Shaping a nanobody against an SH3b domain-containing protein

A tryptophan, with its broad, flat double ring, stands out on a strand of the target, an SH3b domain-containing protein from Actinomycetes. The site around it includes a glutamate, a histidine and a stretch rich in alanine and proline. Every structure and change in binding described here is predicted, not measured.

Target sequence: MNTKRTAVTTAAVLTLLGTLFASPAAAAPPQGDFTATGVKIRSSYHTDSSVRGHGNPGDGYTWMGGQSNAEAVHCPDGSVKDHWTYVHNNRTGVEGYVSDCFIREF

Starting nanobody: QLQLVESGGGLVQAGGSMRLSCAASGFTRILWMGWHRQAPGKQRELVAKIGDDSTSFDDSVKGRFTISRDNTKNTVYLQMNSLKVEDTAVYYCAALEYVSGKFLLYWGQGTQVTVSS

A model of the two together, with the target as the first chain:
């Protein structure tokens, strides 16, 4: 397990006889998921910005950045979060900002 | 050949500070770099990551850890302050690469950080 951990399934097929395990080439697993149905993926880190699409549990996302100290959102669990994550929805390909209230990073 | 080379780890007293670094080489396009950690008997968890325009931290380290990047070297640094015994873990450098329409995740070898009371 190393710099090549984890993109493993393809490598296992291709490297039956190798002396040295090849670097992993498999797709990254999702870095997180949406915690509710219909989570809005927005054009900006504001709750009044336009909606580009939605995320649902099971879609998975790739983390592509975000904005710290953005608009604070009151989360369903009672916490308040002011970070928004710029996601790539792994099912749909939609990219945009999501309040951290509605995602869980793995 | 792709490499993530970690340095820094070791033993430190609670309340102390430690700096980890990770140098990436051979990558075409790194979207983000950062660290995860794994304590004995626990799942690997995100600590911090940095992309071009943003950072992300686990809530347990917010305000105590900072992350920075030297873009010219593809090197990231994790500054860990106010260390607690609970921060004891193996810390793994991670890099996400986007290549040929795929997101590929790479891990370093890991470096032990031990915080003693």

Numbering runs sequentially along each chain, without an antibody scheme. At the start, the binder's Trp32 in CDR1 and Lys49, Ser54 and Ser56 in CDR2 surround target Trp63, while CDR3 lies along target Ala26 to Ala28. Each mutant is made from, and compared with, the best design so far, called the template.

Q: Does arginine in place of Leu96, in the binder's CDR3, improve, impair or maintain binding?

A: It likely impairs it severely. Leu96 only grazes target Ala28, Gln31, Thr62 and Trp63, and the mutant has no reliable pose. A long, charged side chain may fit poorly there. The starting design remains the template.

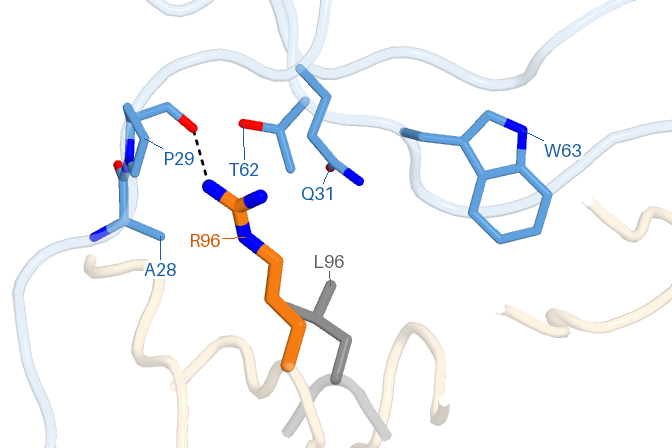
Arginine in place of Leu96 near target Ala28, Gln31, Thr62 and Trp63, with the old side chain gray, the new one orange and target residues blue. These views use one predicted model apiece and draw its polar contacts as dashes; the description keeps to bonds found in a majority of the models.

Q: With threonine in place of Leu96, is the mutant a stronger or weaker binder than the template?

A: A weaker one, by prediction. The leucine's light contacts again give way to an uncertain pose. Threonine is small, so polarity may matter more than bulk here. Leu96 stays.

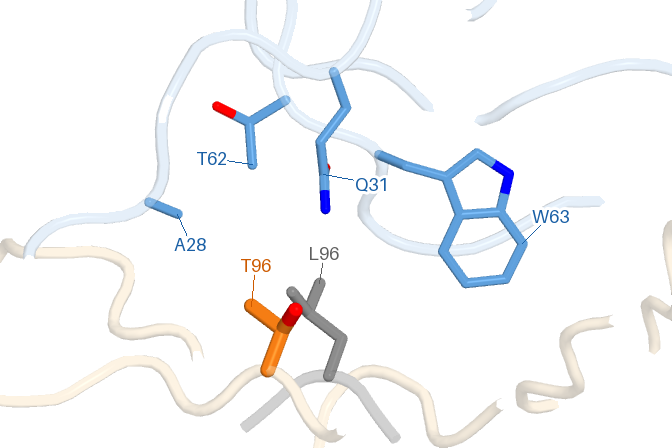
Threonine in place of Leu96, with target Ala28, Gln31, Thr62 and Trp63.

Q: What affinity change is expected from arginines in place of both Ser56 in CDR2 and Tyr106 in CDR3?

A: An increase, and this mutant becomes the template. Arg56 keeps the serine's contact with target Trp63 and also reaches target Glu105, whose negative charge it meets in a salt bridge. Tyr106 only brushes target Ser23 and Pro24, whereas Arg106 hydrogen-bonds to the Ser23 backbone and rests on Ala25.

The pose shifts too. Binder Leu2 and Leu4 gain backbone hydrogen bonds to target Ser23, binder Leu31 meets target Met64, and binder Ser54 leaves target Gly66. Neither swap can be credited alone.

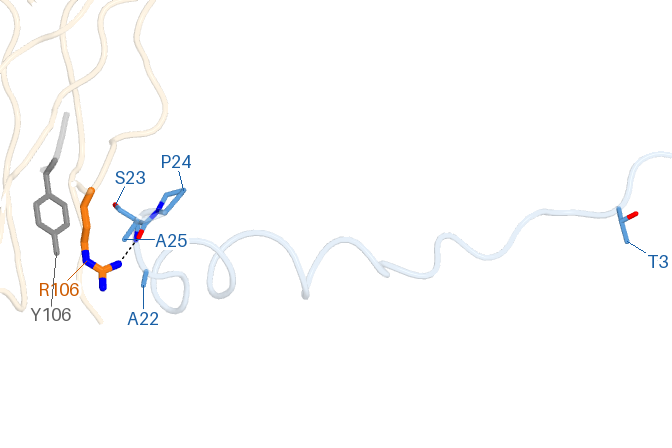
Arginine in place of Tyr106, with target Ala22, Ser23, Pro24 and Ala25.

Q: Please excuse the basic question, but what does histidine in place of CDR3's Phe103 do to affinity?

A: It sharply reduces predicted affinity. Phe103 lies against target Thr62 and His88 while its backbone pairs with that of target Ala28. The mutant cannot be placed confidently, perhaps because a smaller, polar ring suits this patch poorly.

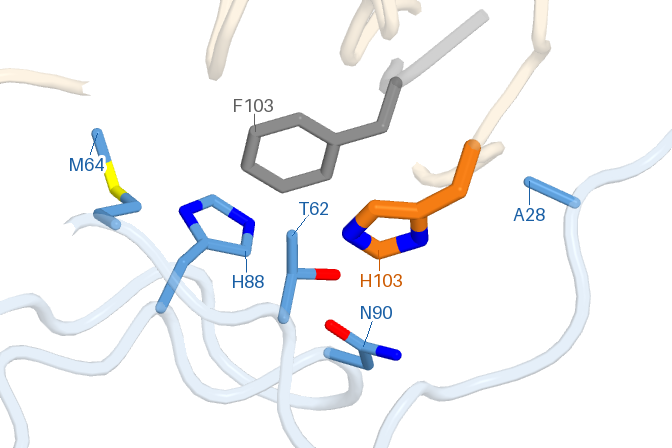
Histidine in place of Phe103, with target Ala28, Thr62, Met64 and His88.

Q: Would isoleucine in place of Leu31 in CDR1, with serine in place of Lys49 in CDR2, mature affinity or erode it?

A: It erodes computed affinity badly, leaving no dependable pose. In the template, Leu31 touches target Met64, while Lys49 lies on target Trp63, hydrogen-bonds to Gln31 and forms a salt bridge with Glu105. Serine lacks the lysine's reach and charge, a plausible cause, though the swaps are not separated.

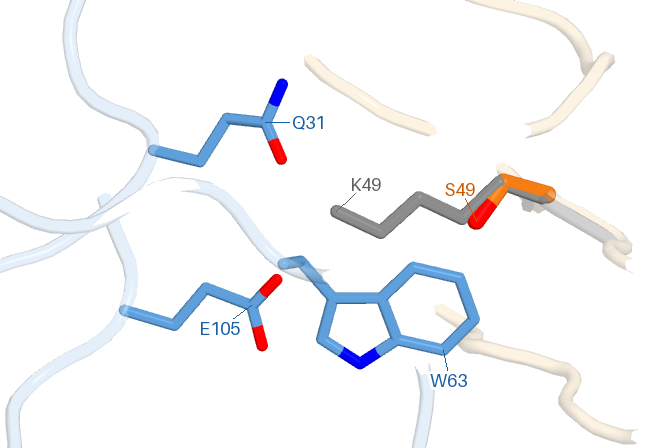
Serine in place of Lys49, laid onto the template's pose, with target Gln31, Trp63 and Glu105.

Q: Is binding improved, impaired or maintained by leucine in place of Trp32 in CDR1?

A: Likely impaired, and greatly. Trp32 presses against target Gln31 and Trp63, and no convincing pose emerges without it. Leucine is also hydrophobic, so the breadth of the ring or its hydrogen-bonding nitrogen probably matters.

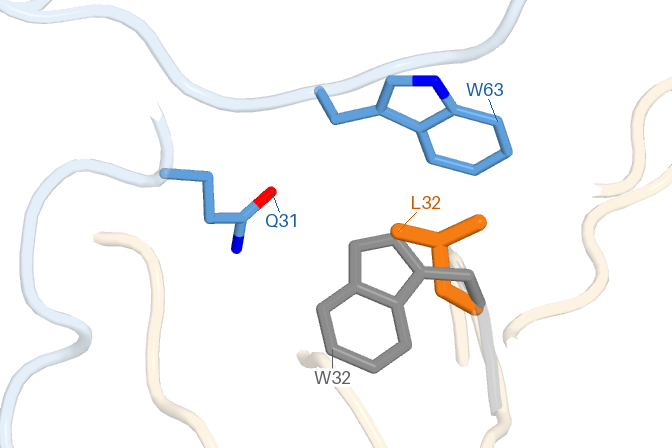
Leucine in place of Trp32, laid onto the template's pose, with target Gln31 and Trp63.

Q: Does tyrosine in place of Phe103 make a stronger or weaker binder?

A: A far weaker one in the prediction, with no settled pose. Tyrosine adds only a hydroxyl, which suggests that the ring's seat on target Thr62 and His88 does not readily take extra length or polarity.

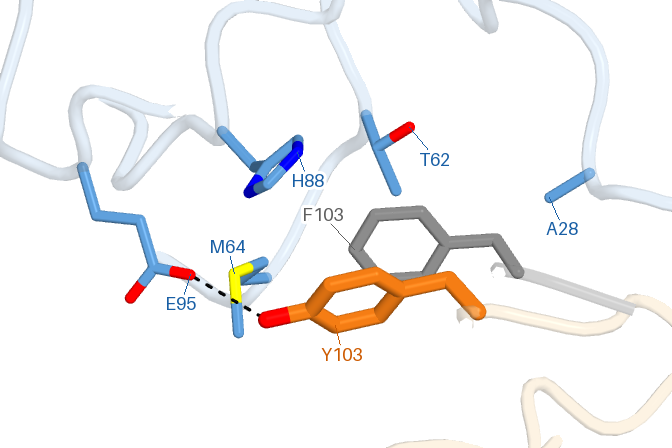
Tyrosine in place of Phe103, with target Ala28, Thr62, Met64 and His88.

Q: What is the expected affinity change with methionine in place of Phe103 and alanine in place of neighbouring Leu104?

A: A large decrease, with the pose unresolved. Leu104 only skims target Ala26, Ala27 and Ala28, so suspicion falls on trading the flat ring at target Thr62 and His88 for a flexible chain. The alanine may still contribute.

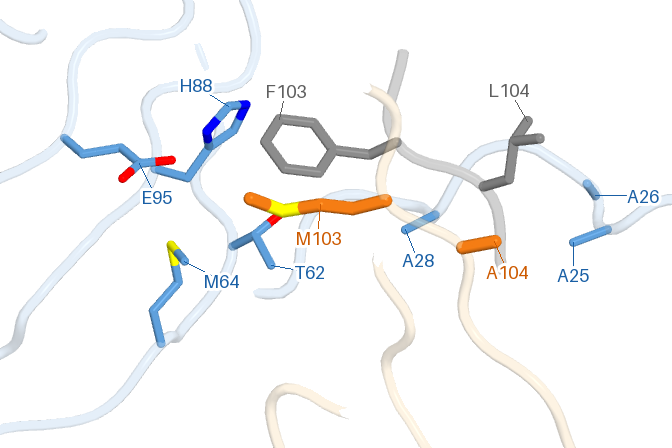
Methionine and alanine in place of Phe103 and Leu104, with target Ala26, Ala28, Thr62 and His88.

Q: What do tyrosines in place of both Phe103 and Arg106 do to affinity?

A: They reduce modelled affinity steeply, and no trustworthy pose remains. The mutant gives up the arginine that contacts target Ser23 and Ala25, but Tyr103 alone already does great harm, so this says little about position 106.

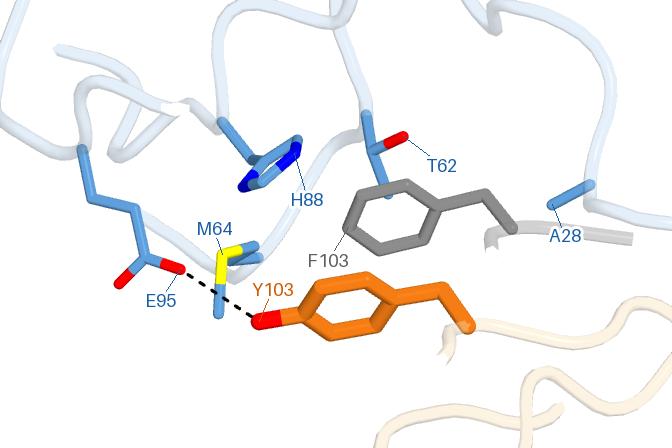
Tyrosine in place of Phe103, near target Thr62, Met64, His88 and Glu95.

Q: Would histidine in place of Phe103, with phenylalanine in place of Leu104, count as affinity-maturing?

A: No, predicted affinity erodes heavily and the pose is uncertain. A phenyl ring one position along apparently cannot stand in for the one on target Thr62 and His88. The template is still the double-arginine mutant.

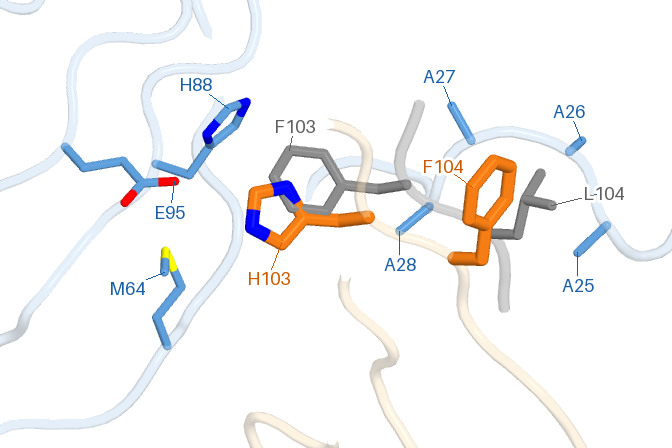
Histidine and phenylalanine in place of Phe103 and Leu104, with target Ala26, Ala28, Met64 and His88.

Q: Does alanine in place of Arg106 improve, impair or maintain binding?

A: It likely improves it, and this mutant becomes the template. Alanine keeps the contact with target Ala25 and gives up the hydrogen bond to the target's Ser23 backbone. The contacts alone do not explain the gain. Perhaps a methyl group is enough here, and spares the cost of holding a long, charged chain still.

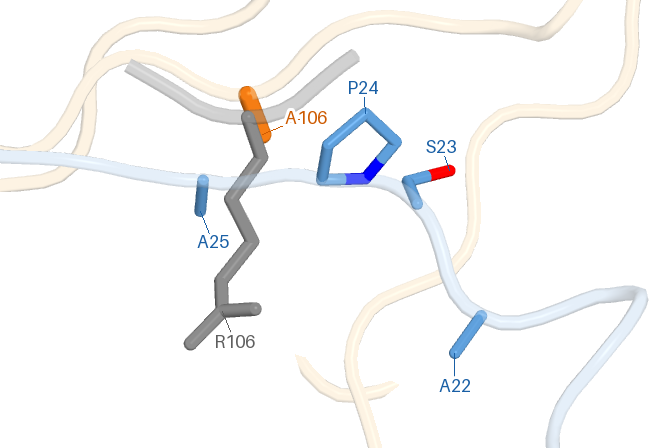
Alanine in place of Arg106, with target Ala22, Ser23, Pro24 and Ala25.

Q: With tyrosine in place of Phe103 and valine in place of Leu105, both in CDR3, is the binder stronger or weaker?

A: Much weaker, as computed, with no clear pose. In this template Phe103 touches target Met64 as well as Thr62 and His88, while Leu105 rests on target Ala28 and pairs backbones with Ala26. The swaps may disturb both footholds, but their shares are unknown.

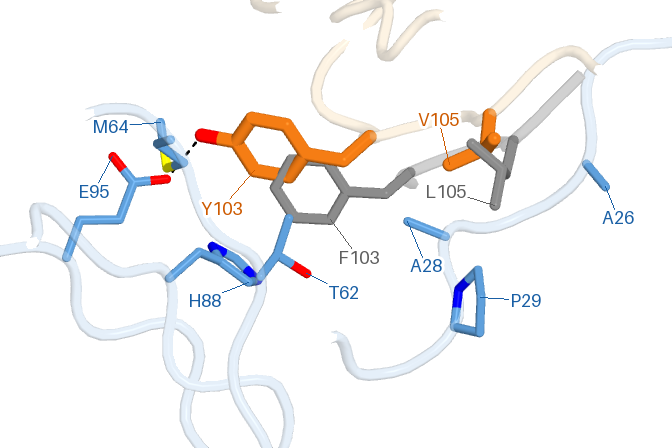
Tyrosine and valine in place of Phe103 and Leu105, with target Ala26, Ala28, Thr62 and His88.

Q: What affinity change should be expected from aspartate in place of Trp32 and isoleucine in place of Leu96?

A: A large decrease, and the complex cannot be modelled reliably. Trp32 covers target Gln31 and Trp63 and hydrogen-bonds to the latter's backbone, whereas Leu96 makes only glancing contacts. Losing the large ring is the likelier cause, in keeping with the Leu32 mutant, though isoleucine is untested alone.

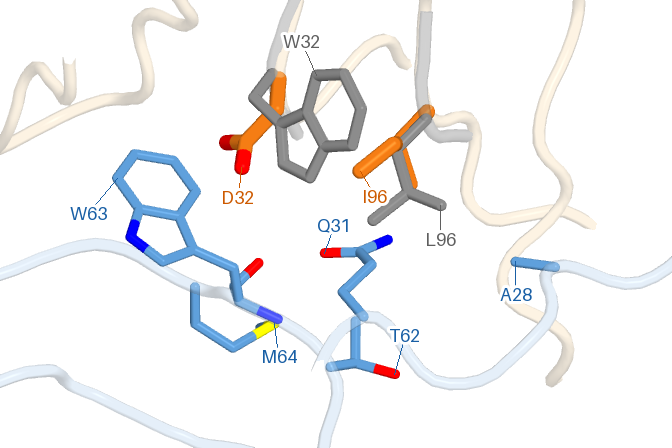
Aspartate and isoleucine in place of Trp32 and Leu96, laid onto the template's pose, with target Gln31, Thr62 and Trp63.

Q: Put simply, what do glycine in place of Leu96 and tyrosine in place of Leu105 do to affinity?

A: They leave predicted affinity about the same, so the template stands. Gly96 loses the leucine's light contacts. Tyr105 only brushes target Ala28 and Pro29, without the backbone bond to Ala26.

The pose shifts, costing binder Leu4, Trp32 and Ser54 their respective contacts with target Ser23, Gln31 and Gly65. In exchange, binder Leu46 meets target Glu105, and binder Asp53 and Ser54 hydrogen-bond to target Ser68 and His83, respectively. Gains seem to offset losses, and Leu96 is evidently dispensable in this pose.

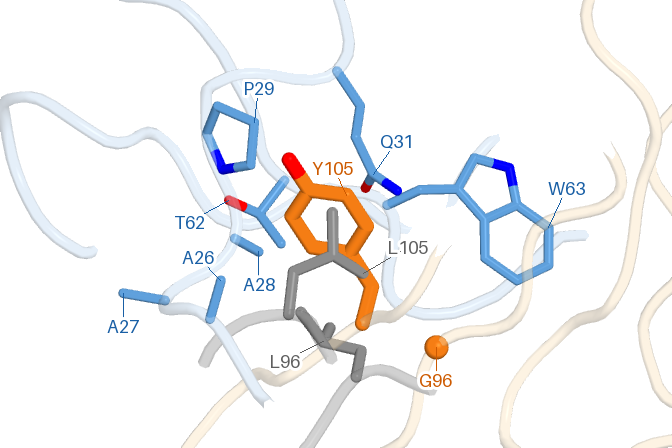
Glycine and tyrosine in place of Leu96 and Leu105, with target Ala26, Ala28, Pro29 and Trp63.

Q: With Ala106 in the template, would tyrosine in place of Phe103 mature affinity?

A: No, it erodes predicted affinity, though this time a pose is available. Tyr103 keeps the contacts with target Ala28, Thr62 and His88, trades Met64 for Asn90, and adds a hydrogen bond to His88. Binder Arg29 gains a salt bridge to target Glu95, and binder Leu31 meets target Thr62 and His88.

However, binder Lys49 loses its salt bridge to target Glu105, and binder Leu105 and Ala106 no longer rest on target Ala28 and Ala25. Accommodating the hydroxyl seems to cost more than it returns.

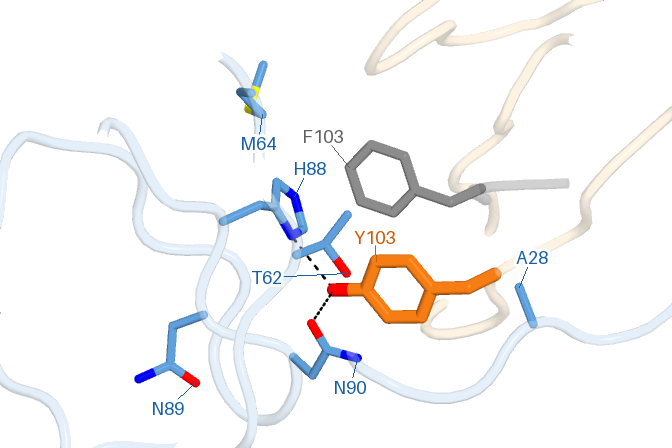
Tyrosine in place of Phe103, with target Ala28, Thr62, His88 and Asn90.

Q: Does leucine in place of Gly51, in CDR2, improve, impair or maintain binding?

A: It likely improves it greatly, and this mutant becomes the template. Glycine, having no side chain, hardly reaches target Trp63. Leucine sits against both Trp63 and Met64, probably filling a gap and shielding hydrophobic surface from water.

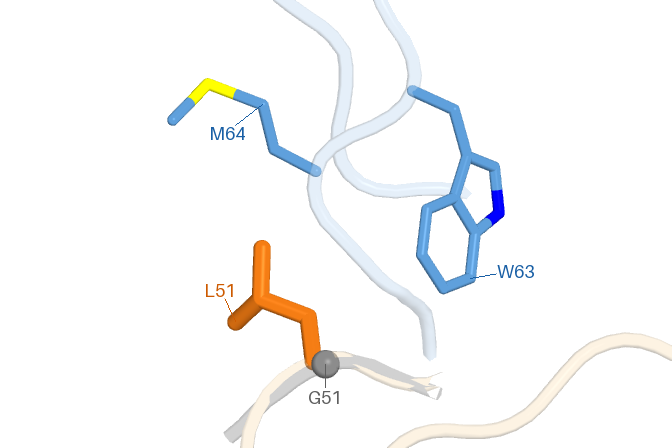
Leucine in place of Gly51, with target Trp63 and Met64.

Q: Is the mutant with valine in place of Leu104 a stronger or weaker binder than the template?

A: Neither; it is predicted to bind about equally, and the template is kept. Leucine skims target Ala26, Ala27 and Ala28, and valine touches Ala25, Ala26 and Ala28 just as lightly, so little appears to depend on the choice.

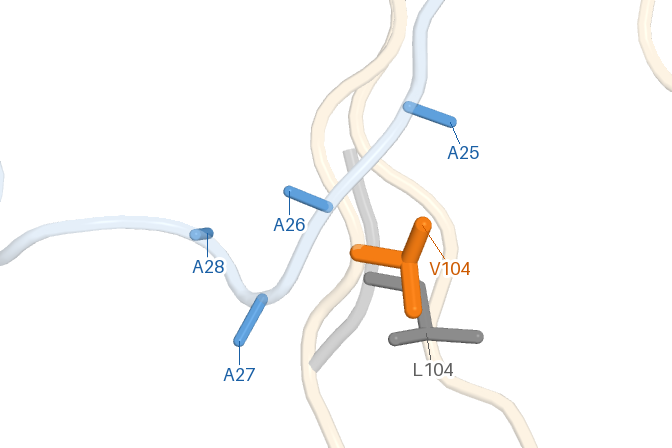
Valine in place of Leu104, with target Ala25 through Ala28.

The best design overall has leucine in place of Gly51, arginine in place of Ser56 and alanine in place of Tyr106. It is predicted to bind far better than the start, with a confidently modelled interface.

Final nanobody: QLQLVESGGGLVQAGGSMRLSCAASGFTRILWMGWHRQAPGKQRELVAKILDDSTRFDDSVKGRFTISRDNTKNTVYLQMNSLKVEDTAVYYCAALEYVSGKFLLAWGQGTQVTVSS

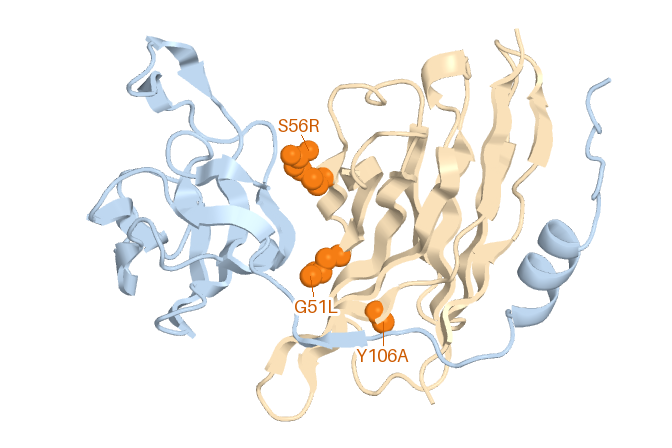
The whole final complex, with the target pale blue, the binder pale orange and side chains that differ from the start as orange spheres.

The predictions favor a binder that encloses target Trp63. That means a broad tryptophan ring at binder position 32, a hydrophobic leucine at 51 that also reaches target Met64, and long, positive side chains at 49 and 56, which lie against Trp63 while pairing with target Glu105.

In CDR3 they favor phenylalanine at 103 against target Thr62 and His88, backbone hydrogen bonds from 103 and 105 to target Ala28 and Ala26, and alanine over arginine at 106 beside target Ala25. Position 104 accepts leucine or valine. The binder's framework completes the interface through backbone hydrogen bonds from Leu2, Leu4 and Trp107 to the target loop at Ser23 and Pro24.

The predictions argue against shrinking binder Trp32, putting polar or charged side chains at 96, swapping Leu31 and Lys49 together for isoleucine and serine, and replacing Phe103, even with a relative as close as tyrosine.